The starting design was a 92-residue minibinder that lay with its third and fourth helices against an ABC transporter substrate-binding protein from Bacillota. All structures and outcomes were computed rather than measured, so every effect on binding is a prediction.

Target sequence: MLFFAHSLNAEKKGVDLVNSMITKIDEIKEIGKSIDNKKTVYFELAESPTLYSFGTGVFLNEMIEIIGAENVLAEHDMWISISEENVIASDPDVIITNVDYIEAPVEEIKSRSGWENMKAVKNNDVYYVDNYASSHSNHNIITGLEQMARAIYPDIY

Starting design: EIDISEAFEILEKYIEKLKENPEDYKENVRELREYLEEALEEGSEDQRSILRSLLEYAEEFEAQGKPNEAAVELLFHIARKYDRAFRKRLEQ

In silico complex, binder last:
């Protein structure tokens, strides 16, 4: 009797958790659809001298789009390497990094020679997102999505 | 616990195999993912954190199912950076 009742509670909590995740994703997606003046984002996966990022078809790009932002590299497919010159030319509104093997990755980005005049750096819109939180793990997806949404649009999410 | 130096040598071989054999990409990325899953089960907490990050990349690569040179180079870069960071912590 008691074991069966605990088992049913565990299943209900599991279903409630999944439904809560879906609800949260849908809330962010609906808010993102309403954003008229979309910010542009560069998401850095690896630091200088050869930068890595992505275009469409990558999980993190779907998160950027759900939030109602634009990936500066959206014309590309999947993972790409990119030069510092190309990032600077794109002049993103927001820079996000998940590089976690550098002690202060945000400060490293802000200190790069030639980056000081980009909008994101001038406006201090450079953010770190936890690598596990930005992964496609179902349990960590919501944390990563919320971190990115609040970083990109702090007055909206 | 696993010997981290030996584990990264094996990972490097798997990653190089992905780079050199794009026609066998699906099978090769599955083998890499399977190795990472086994290594994750045996690792210490510090080793597991590093291996989990690599495993998540391998899982997404497998889901895509098509070769992408930048993805393989990124995985190679990240694996080497994690190996270097891990070795620095052992020196302390």
């Amino acid at each position: 009797m008691l074991f069966f009742a605990h088992s049913l509670n565990a299943e209900k909590k599991g279903v409630d958790l999944v439904n809560s995740m879906i609800t949260k994703i849908d809330e962010i997606k609906e808010i993102g659809k309403s954003i008229d003046n979309k910010k542009t984002v560069y998401f850095e996966l690896a630091e200088s001298p050869t930068l890595y990022s992505f275009g469409t078809g990558v999980f993190l790009n779907e998160m950027i789009e759900i939030i109602g932002a634009e990936n500066v590299l959206a014309e590309h497919d999947m993972w790409i390497s990119i030069s510092e010159e190309n990032v600077i030319a794109s002049d993103p509104d927001v820079i996000i990094t998940n590089v976690d093997y550098i002690e202060a990755p945000v400060e490293e980005i802000k200190s790069r020679s030639g980056w000081e005049n980009m909008k994101a750096v001038k406006n201090n819109d450079v953010y770190y997102v936890d690598n596990y939180a930005s992964s496609h793990s179902n349990h960590n997806i919501i944390t990563g999505l919320e971190q990115m949404a609040r970083a990109i649009y702090p007055d909206i999410y | 616990e696993i010997d981290i130096s030996e584990a990264f040598e094996i990972l490097e071989k798997y990653i190089e195999k992905l780079k050199e054999n794009p026609e066998d990409y699906k099978e090769n990325v599955r083998e890499l993912r399977e190795y990472l899953e086994e290594a994750l089960e045996e690792g210490s907490e510090d080793q597991r954190s590093i291996l989990r990050s690599l495993l998540e990349y391998a899982e997404e690569f497998e889901a895509q199912g098509k070769p992408n040179e930048a993805a393989v180079e990124l995985l190679f870069h990240i694996a080497r950076k994690y190996d270097r960071a891990f070795r620095k912590r052992l020196e302390q």

Binder residues Glu60, Phe61, Gln64, Asn68, Ala70 and Ala71 surrounded target Trp79. Helix 4 also covered target Leu45 and Tyr52 and made polar contacts with target Glu47, Asp100 and Tyr101, while helix 3 reached target Tyr132, Ser135 and His136.

## Mutant 1

Changing phenylalanine 61 to leucine, in helix 3, left the modelled interaction about the same. Leucine still rested against target Trp79, suggesting that a smaller hydrophobic side chain sufficed. The starting sequence remained the working design.

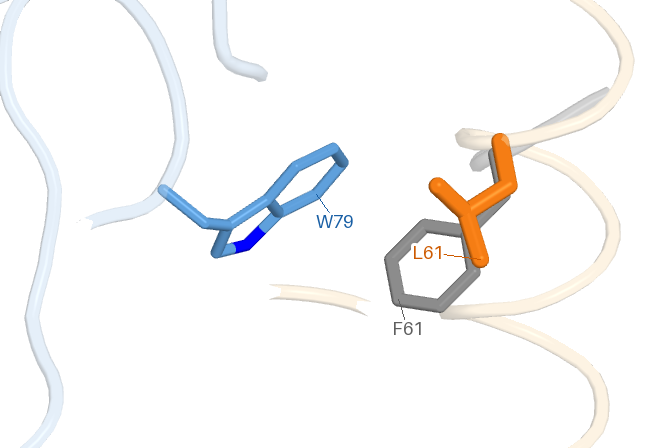
Phenylalanine 61 to leucine beside target Trp79, with the old side chain gray, the new one orange and target residues blue. In every panel, a dashed line is a polar contact in that particular model; a bond that most other predictions lack is treated as absent in the text.

## Mutant 2

Phenylalanine 61 to glutamate scored far below the working design. The binder could not be placed reliably, perhaps because a charge was poorly tolerated where phenylalanine had met target Trp79.

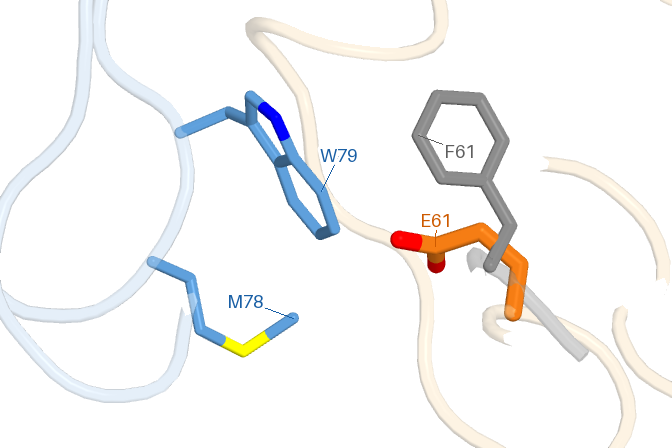
Phenylalanine 61 to glutamate, laid onto the earlier pose, with target Met78 and Trp79.

## Mutant 3

The modelled interface deteriorated sharply on changing glutamate 60 to valine in helix 3. Contact with target Trp79 survived, but valine could not hydrogen-bond to the backbone of target Phe59, a likely cause. Binder Asn68 also lost contact with target Met78.

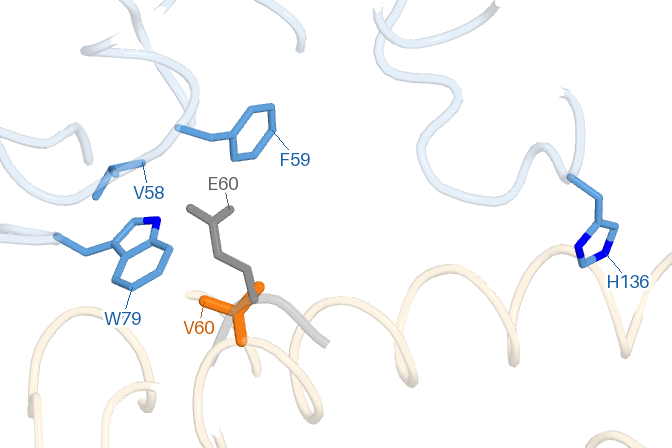
Glutamate 60 to valine, with target Phe59 and Trp79.

## Mutant 4

Glutamate 56 to threonine, in helix 3, made little difference and was not kept. Threonine touched target Ser135 without the former hydrogen bond and no longer met target Tyr132. Binder Lys66 lost its salt bridge to target Asp77, apparently at little cost.

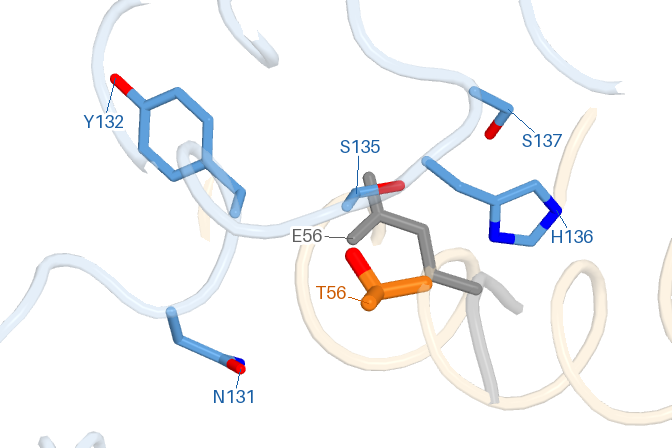
Glutamate 56 to threonine, with target Tyr132 and Ser135.

## Mutant 5

Changing serine 53 to isoleucine, in helix 3, made the modelled interaction stronger. Serine had only grazed target Asn131, whereas the larger isoleucine packed against it, probably filling spare space. This mutant became the working design.

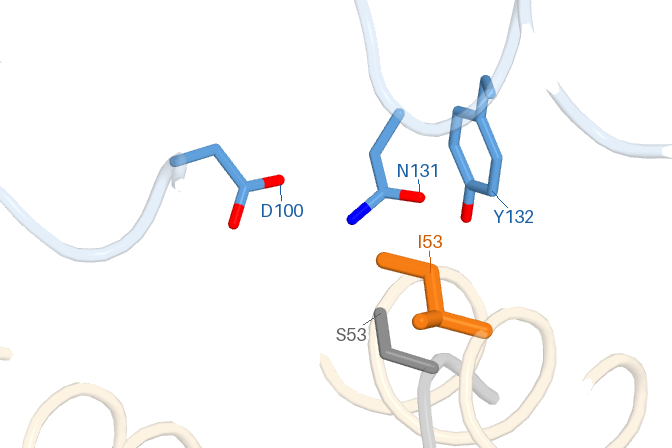
Serine 53 to isoleucine, with target Asp100, Asn131 and Tyr132.

## Mutant 6

With glutamate 56 to tyrosine, the modelled interaction became much weaker. Hydrogen bonds to target Ser135 and Ser137 gave way to packing against target Phe59 and Tyr132. Since threonine had been tolerated without such bonds, the bulky ring was the likelier problem.

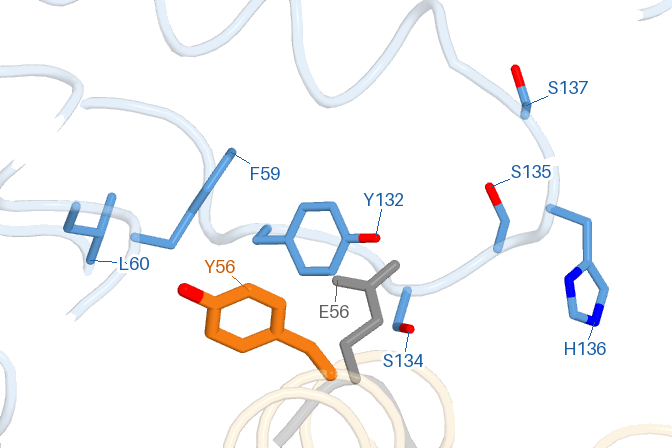
Glutamate 56 to tyrosine, with target Phe59, Tyr132, Ser135 and Ser137.

## Mutant 7

Arginine 52 to leucine, in helix 3, scored about level with the working design. By now arginine had no consistent target partner. Leucine reached target His139, and binder Glu56 gained a hydrogen bond to target Tyr132, but the change was not carried forward.

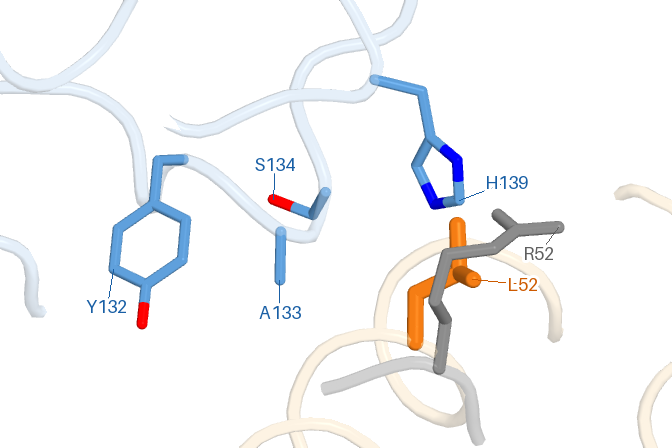
Arginine 52 to leucine, with target Tyr132 and His139.

## Mutant 8

On changing tyrosine 82 to arginine in helix 4, the modelled interface deteriorated greatly. Tyrosine had hydrogen-bonded to target Asp100 and Asn131 while lying against target Asp100 and Tyr101. Arginine kept the latter contact and formed a salt bridge with target Asp100, which apparently could not replace the ring's fit.

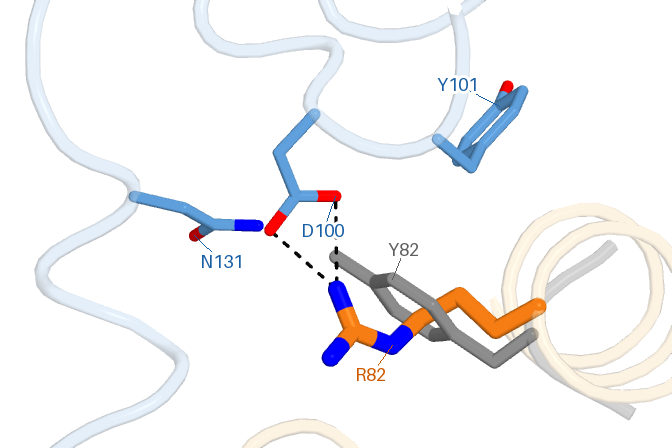
Tyrosine 82 to arginine, with target Asp100, Tyr101 and Asn131.

## Mutant 9

Serine 49 to arginine, in helix 3, scored above the working design. Serine had made no lasting contact, but arginine formed salt bridges with target Asp100 and Asp130, its length and positive charge plausibly suiting this acidic patch. Arg49 joined Ile53 in the working design.

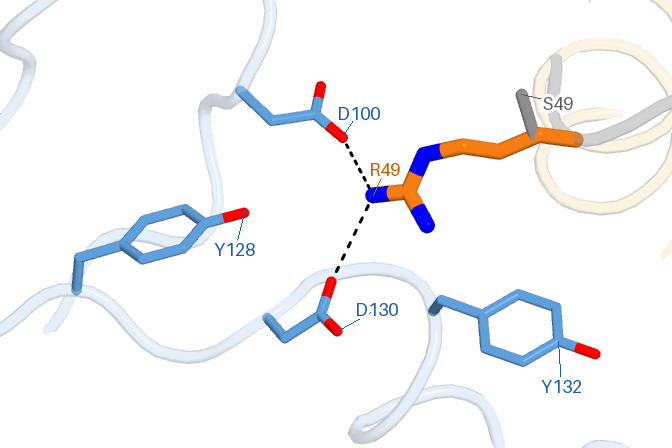
Serine 49 to arginine, with target Asp100 and Asp130.

## Mutant 10

The modelled interaction grew far weaker with histidine 77 to valine, in helix 4. Hydrogen bonds to target Glu47 and Tyr101 disappeared and the binder shifted, leaving valine just brushing target Ile141. Histidine had probably helped fix the binder's orientation.

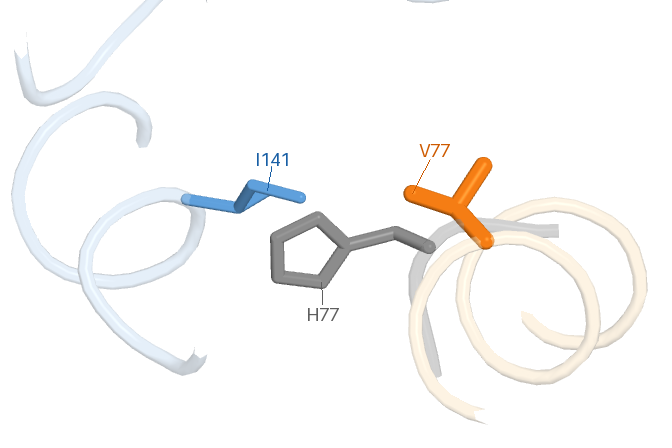
Histidine 77 to valine near target Ile141, with the old binder laid onto the new pose.

## Mutant 11

Leucine 74 to phenylalanine, in helix 4, scored far below the working design. The ring retained contact with target Leu45 and Tyr52 and added target Trp79. However, binder Asn68 lost its hydrogen bond to that tryptophan's backbone, and binder Ala70 and Glu73 parted from target Ile80 and Tyr52, respectively, suggesting crowding.

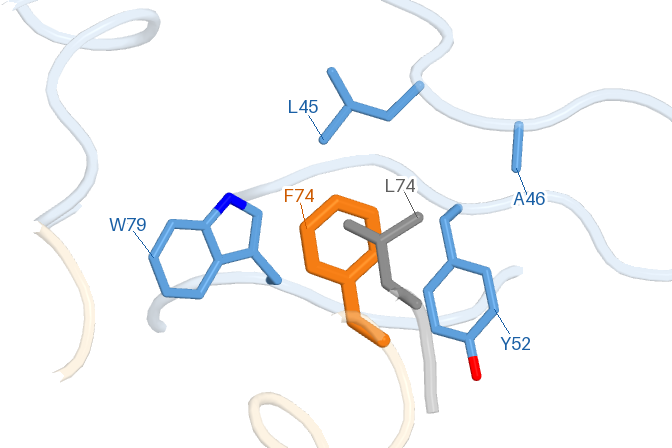
Leucine 74 to phenylalanine, with target Leu45, Tyr52 and Trp79.

## Mutant 12

Changing tyrosine 57 to methionine, in helix 3, greatly weakened the modelled interaction. Tyrosine had only skimmed target Leu45 and Trp79, and methionine made no regular contact, while binder Glu73 gained a hydrogen bond to target Tyr52. These contacts did not explain so large a loss.

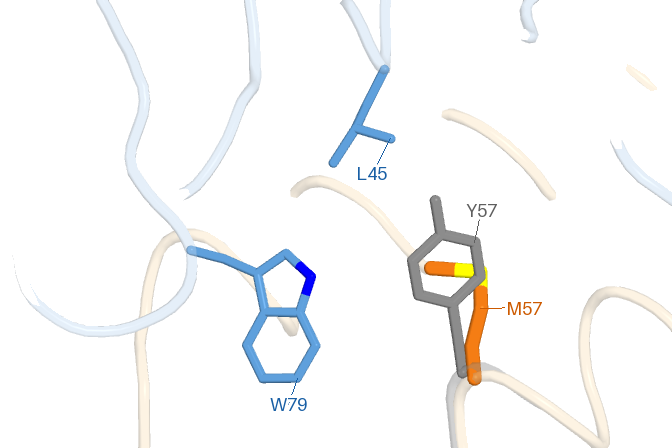
Tyrosine 57 to methionine, with target Leu45 and Trp79.

## Mutant 13

Tyrosine 57 to asparagine also scored far below the working design, and yielded no dependable binding geometry. Both replacements removed the aromatic ring, which may have supported neighbouring interface residues despite its light contact with the target.

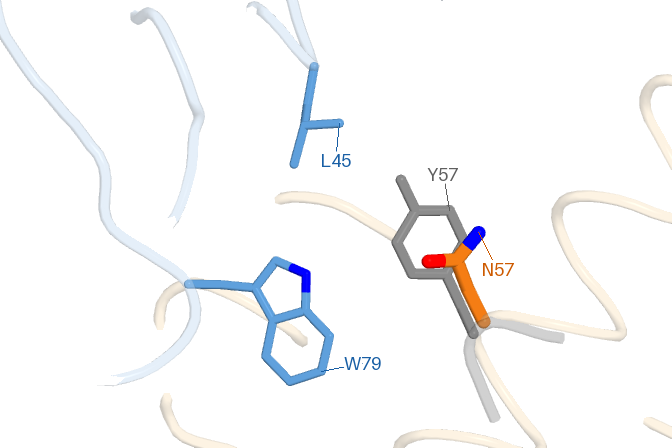
Tyrosine 57 to asparagine, with target Leu45 and Trp79.

## Mutant 14

After changing glutamate 56 to arginine, the modelled interaction held about steady. Contact with target Tyr132 replaced the hydrogen bond and packing at target Ser135, suggesting that negative charge was unnecessary here. The working design kept glutamate.

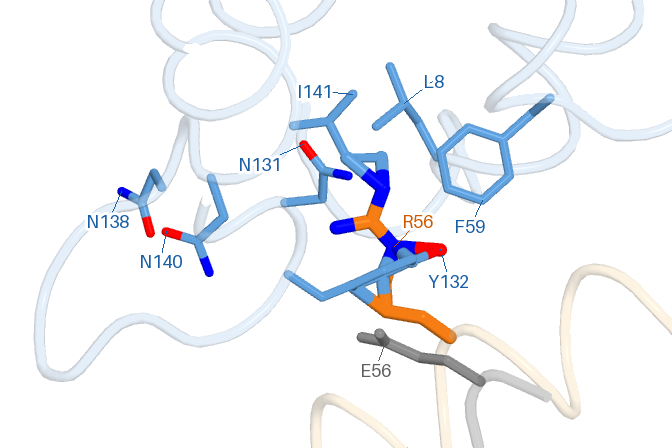
Glutamate 56 to arginine, with target Phe59, Asn131 and Tyr132.

## Mutant 15

Arginine 52 to serine had no appreciable effect and was not adopted. Arginine had scarcely reached target Tyr132, and serine found no stable partner, while binder Arg49 now met that ring. As with leucine, position 52 appeared to contribute little.

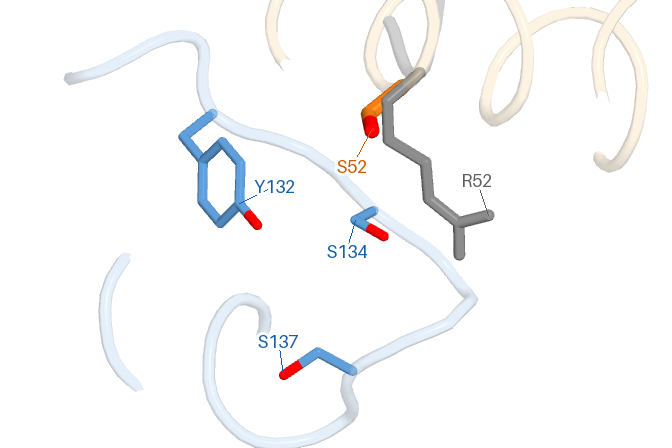
Arginine 52 to serine, with target Tyr132, Ser134 and Ser137.

## Mutant 16

With alanine 71 to isoleucine, in helix 4, the modelled interface deteriorated severely and the binder's placement became uncertain. Alanine's methyl group had sat against target Trp79, probably leaving no room for a branched side chain.

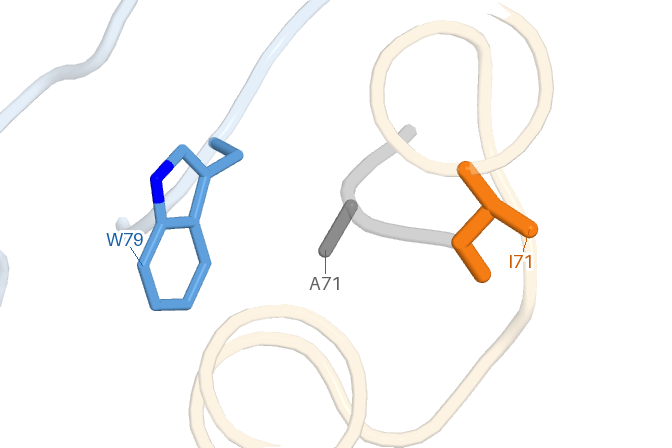
Alanine 71 to isoleucine, laid onto the earlier pose, with target Trp79.

## Mutant 17

Glutamate 60 to tyrosine made the modelled interaction much weaker. The ring touched target Phe3, Val58 and Trp79, but binder Phe61, Gln64 and Asn68 each lost a contact. Like valine, tyrosine gave up the hydrogen bond to the backbone of target Phe59, again implicating that bond.

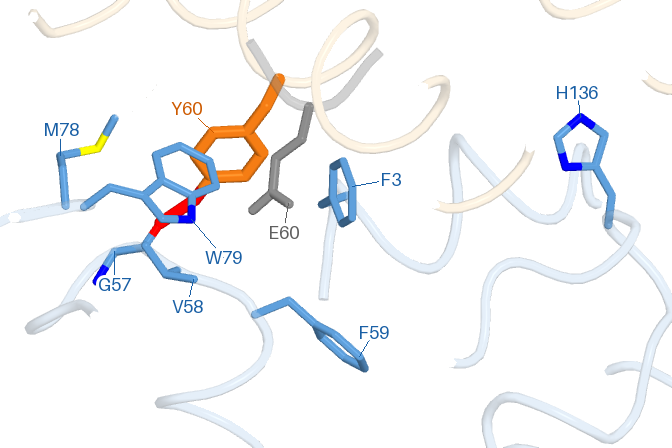
Glutamate 60 to tyrosine, with target Phe3, Val58, Phe59 and Trp79.

## Mutant 18

Tyrosine 82 to glutamate scored far below the working design, with no trustworthy placement on the target. The change removed the ring that had lain against target Asp100 and Tyr101, and the new negative charge may also have repelled the aspartate.

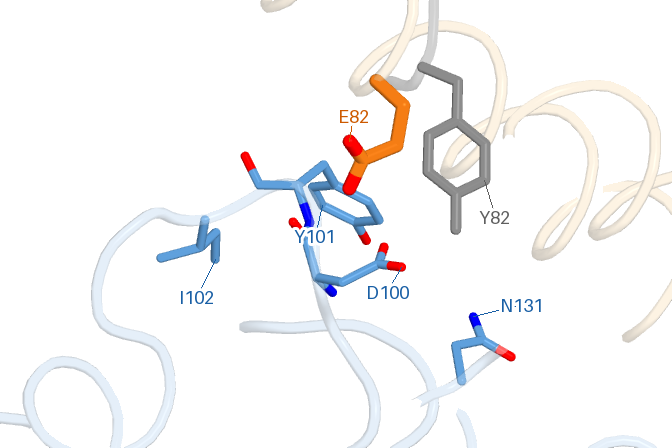
Tyrosine 82 to glutamate, laid onto the earlier pose, with target Asp100 and Tyr101.

## The final design and the target's preferences

The best design combined serine 53 to isoleucine with serine 49 to arginine. It scored far above the start, and its interface was predicted with confidence.

Final design: EIDISEAFEILEKYIEKLKENPEDYKENVRELREYLEEALEEGSEDQRRILRILLEYAEEFEAQGKPNEAAVELLFHIARKYDRAFRKRLEQ

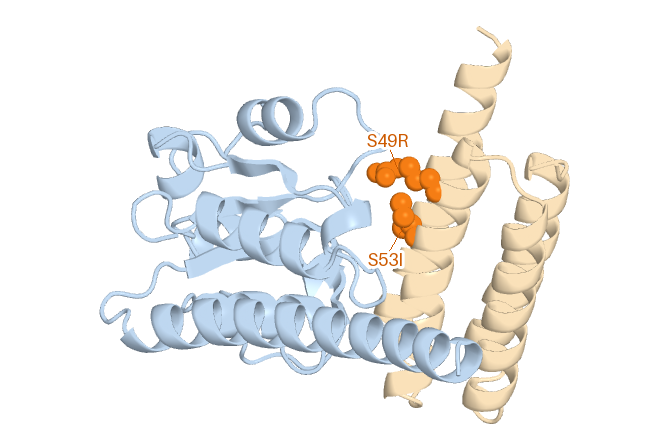
The final complex, with the target pale blue, the binder pale orange, and binder Arg49 and Ile53 as orange spheres.

The predictions favored a close fit around target Trp79, with a hydrophobic residue at binder position 61, a small alanine at 71, and leucine at 74 against nearby target Leu45 and Tyr52. They also favored three polar anchors on the binder: Glu60 to the backbone of target Phe59, His77 to target Glu47 and Tyr101, and Tyr82 to target Asp100. Tyrosine was preferred at binder position 57, for unclear reasons.

Both predicted gains came from extending underused helix 3 serines, placing isoleucine at 53 against target Asn131 and a long, positive side chain at 49 beside target Asp100 and Asp130. Binder position 52 tolerated both replacements, and 56 accepted threonine or arginine. The models disfavored added bulk at binder positions 71 and 74, tyrosine at 56, glutamate at 61 or 82, and replacing a polar anchor, even when new contacts formed.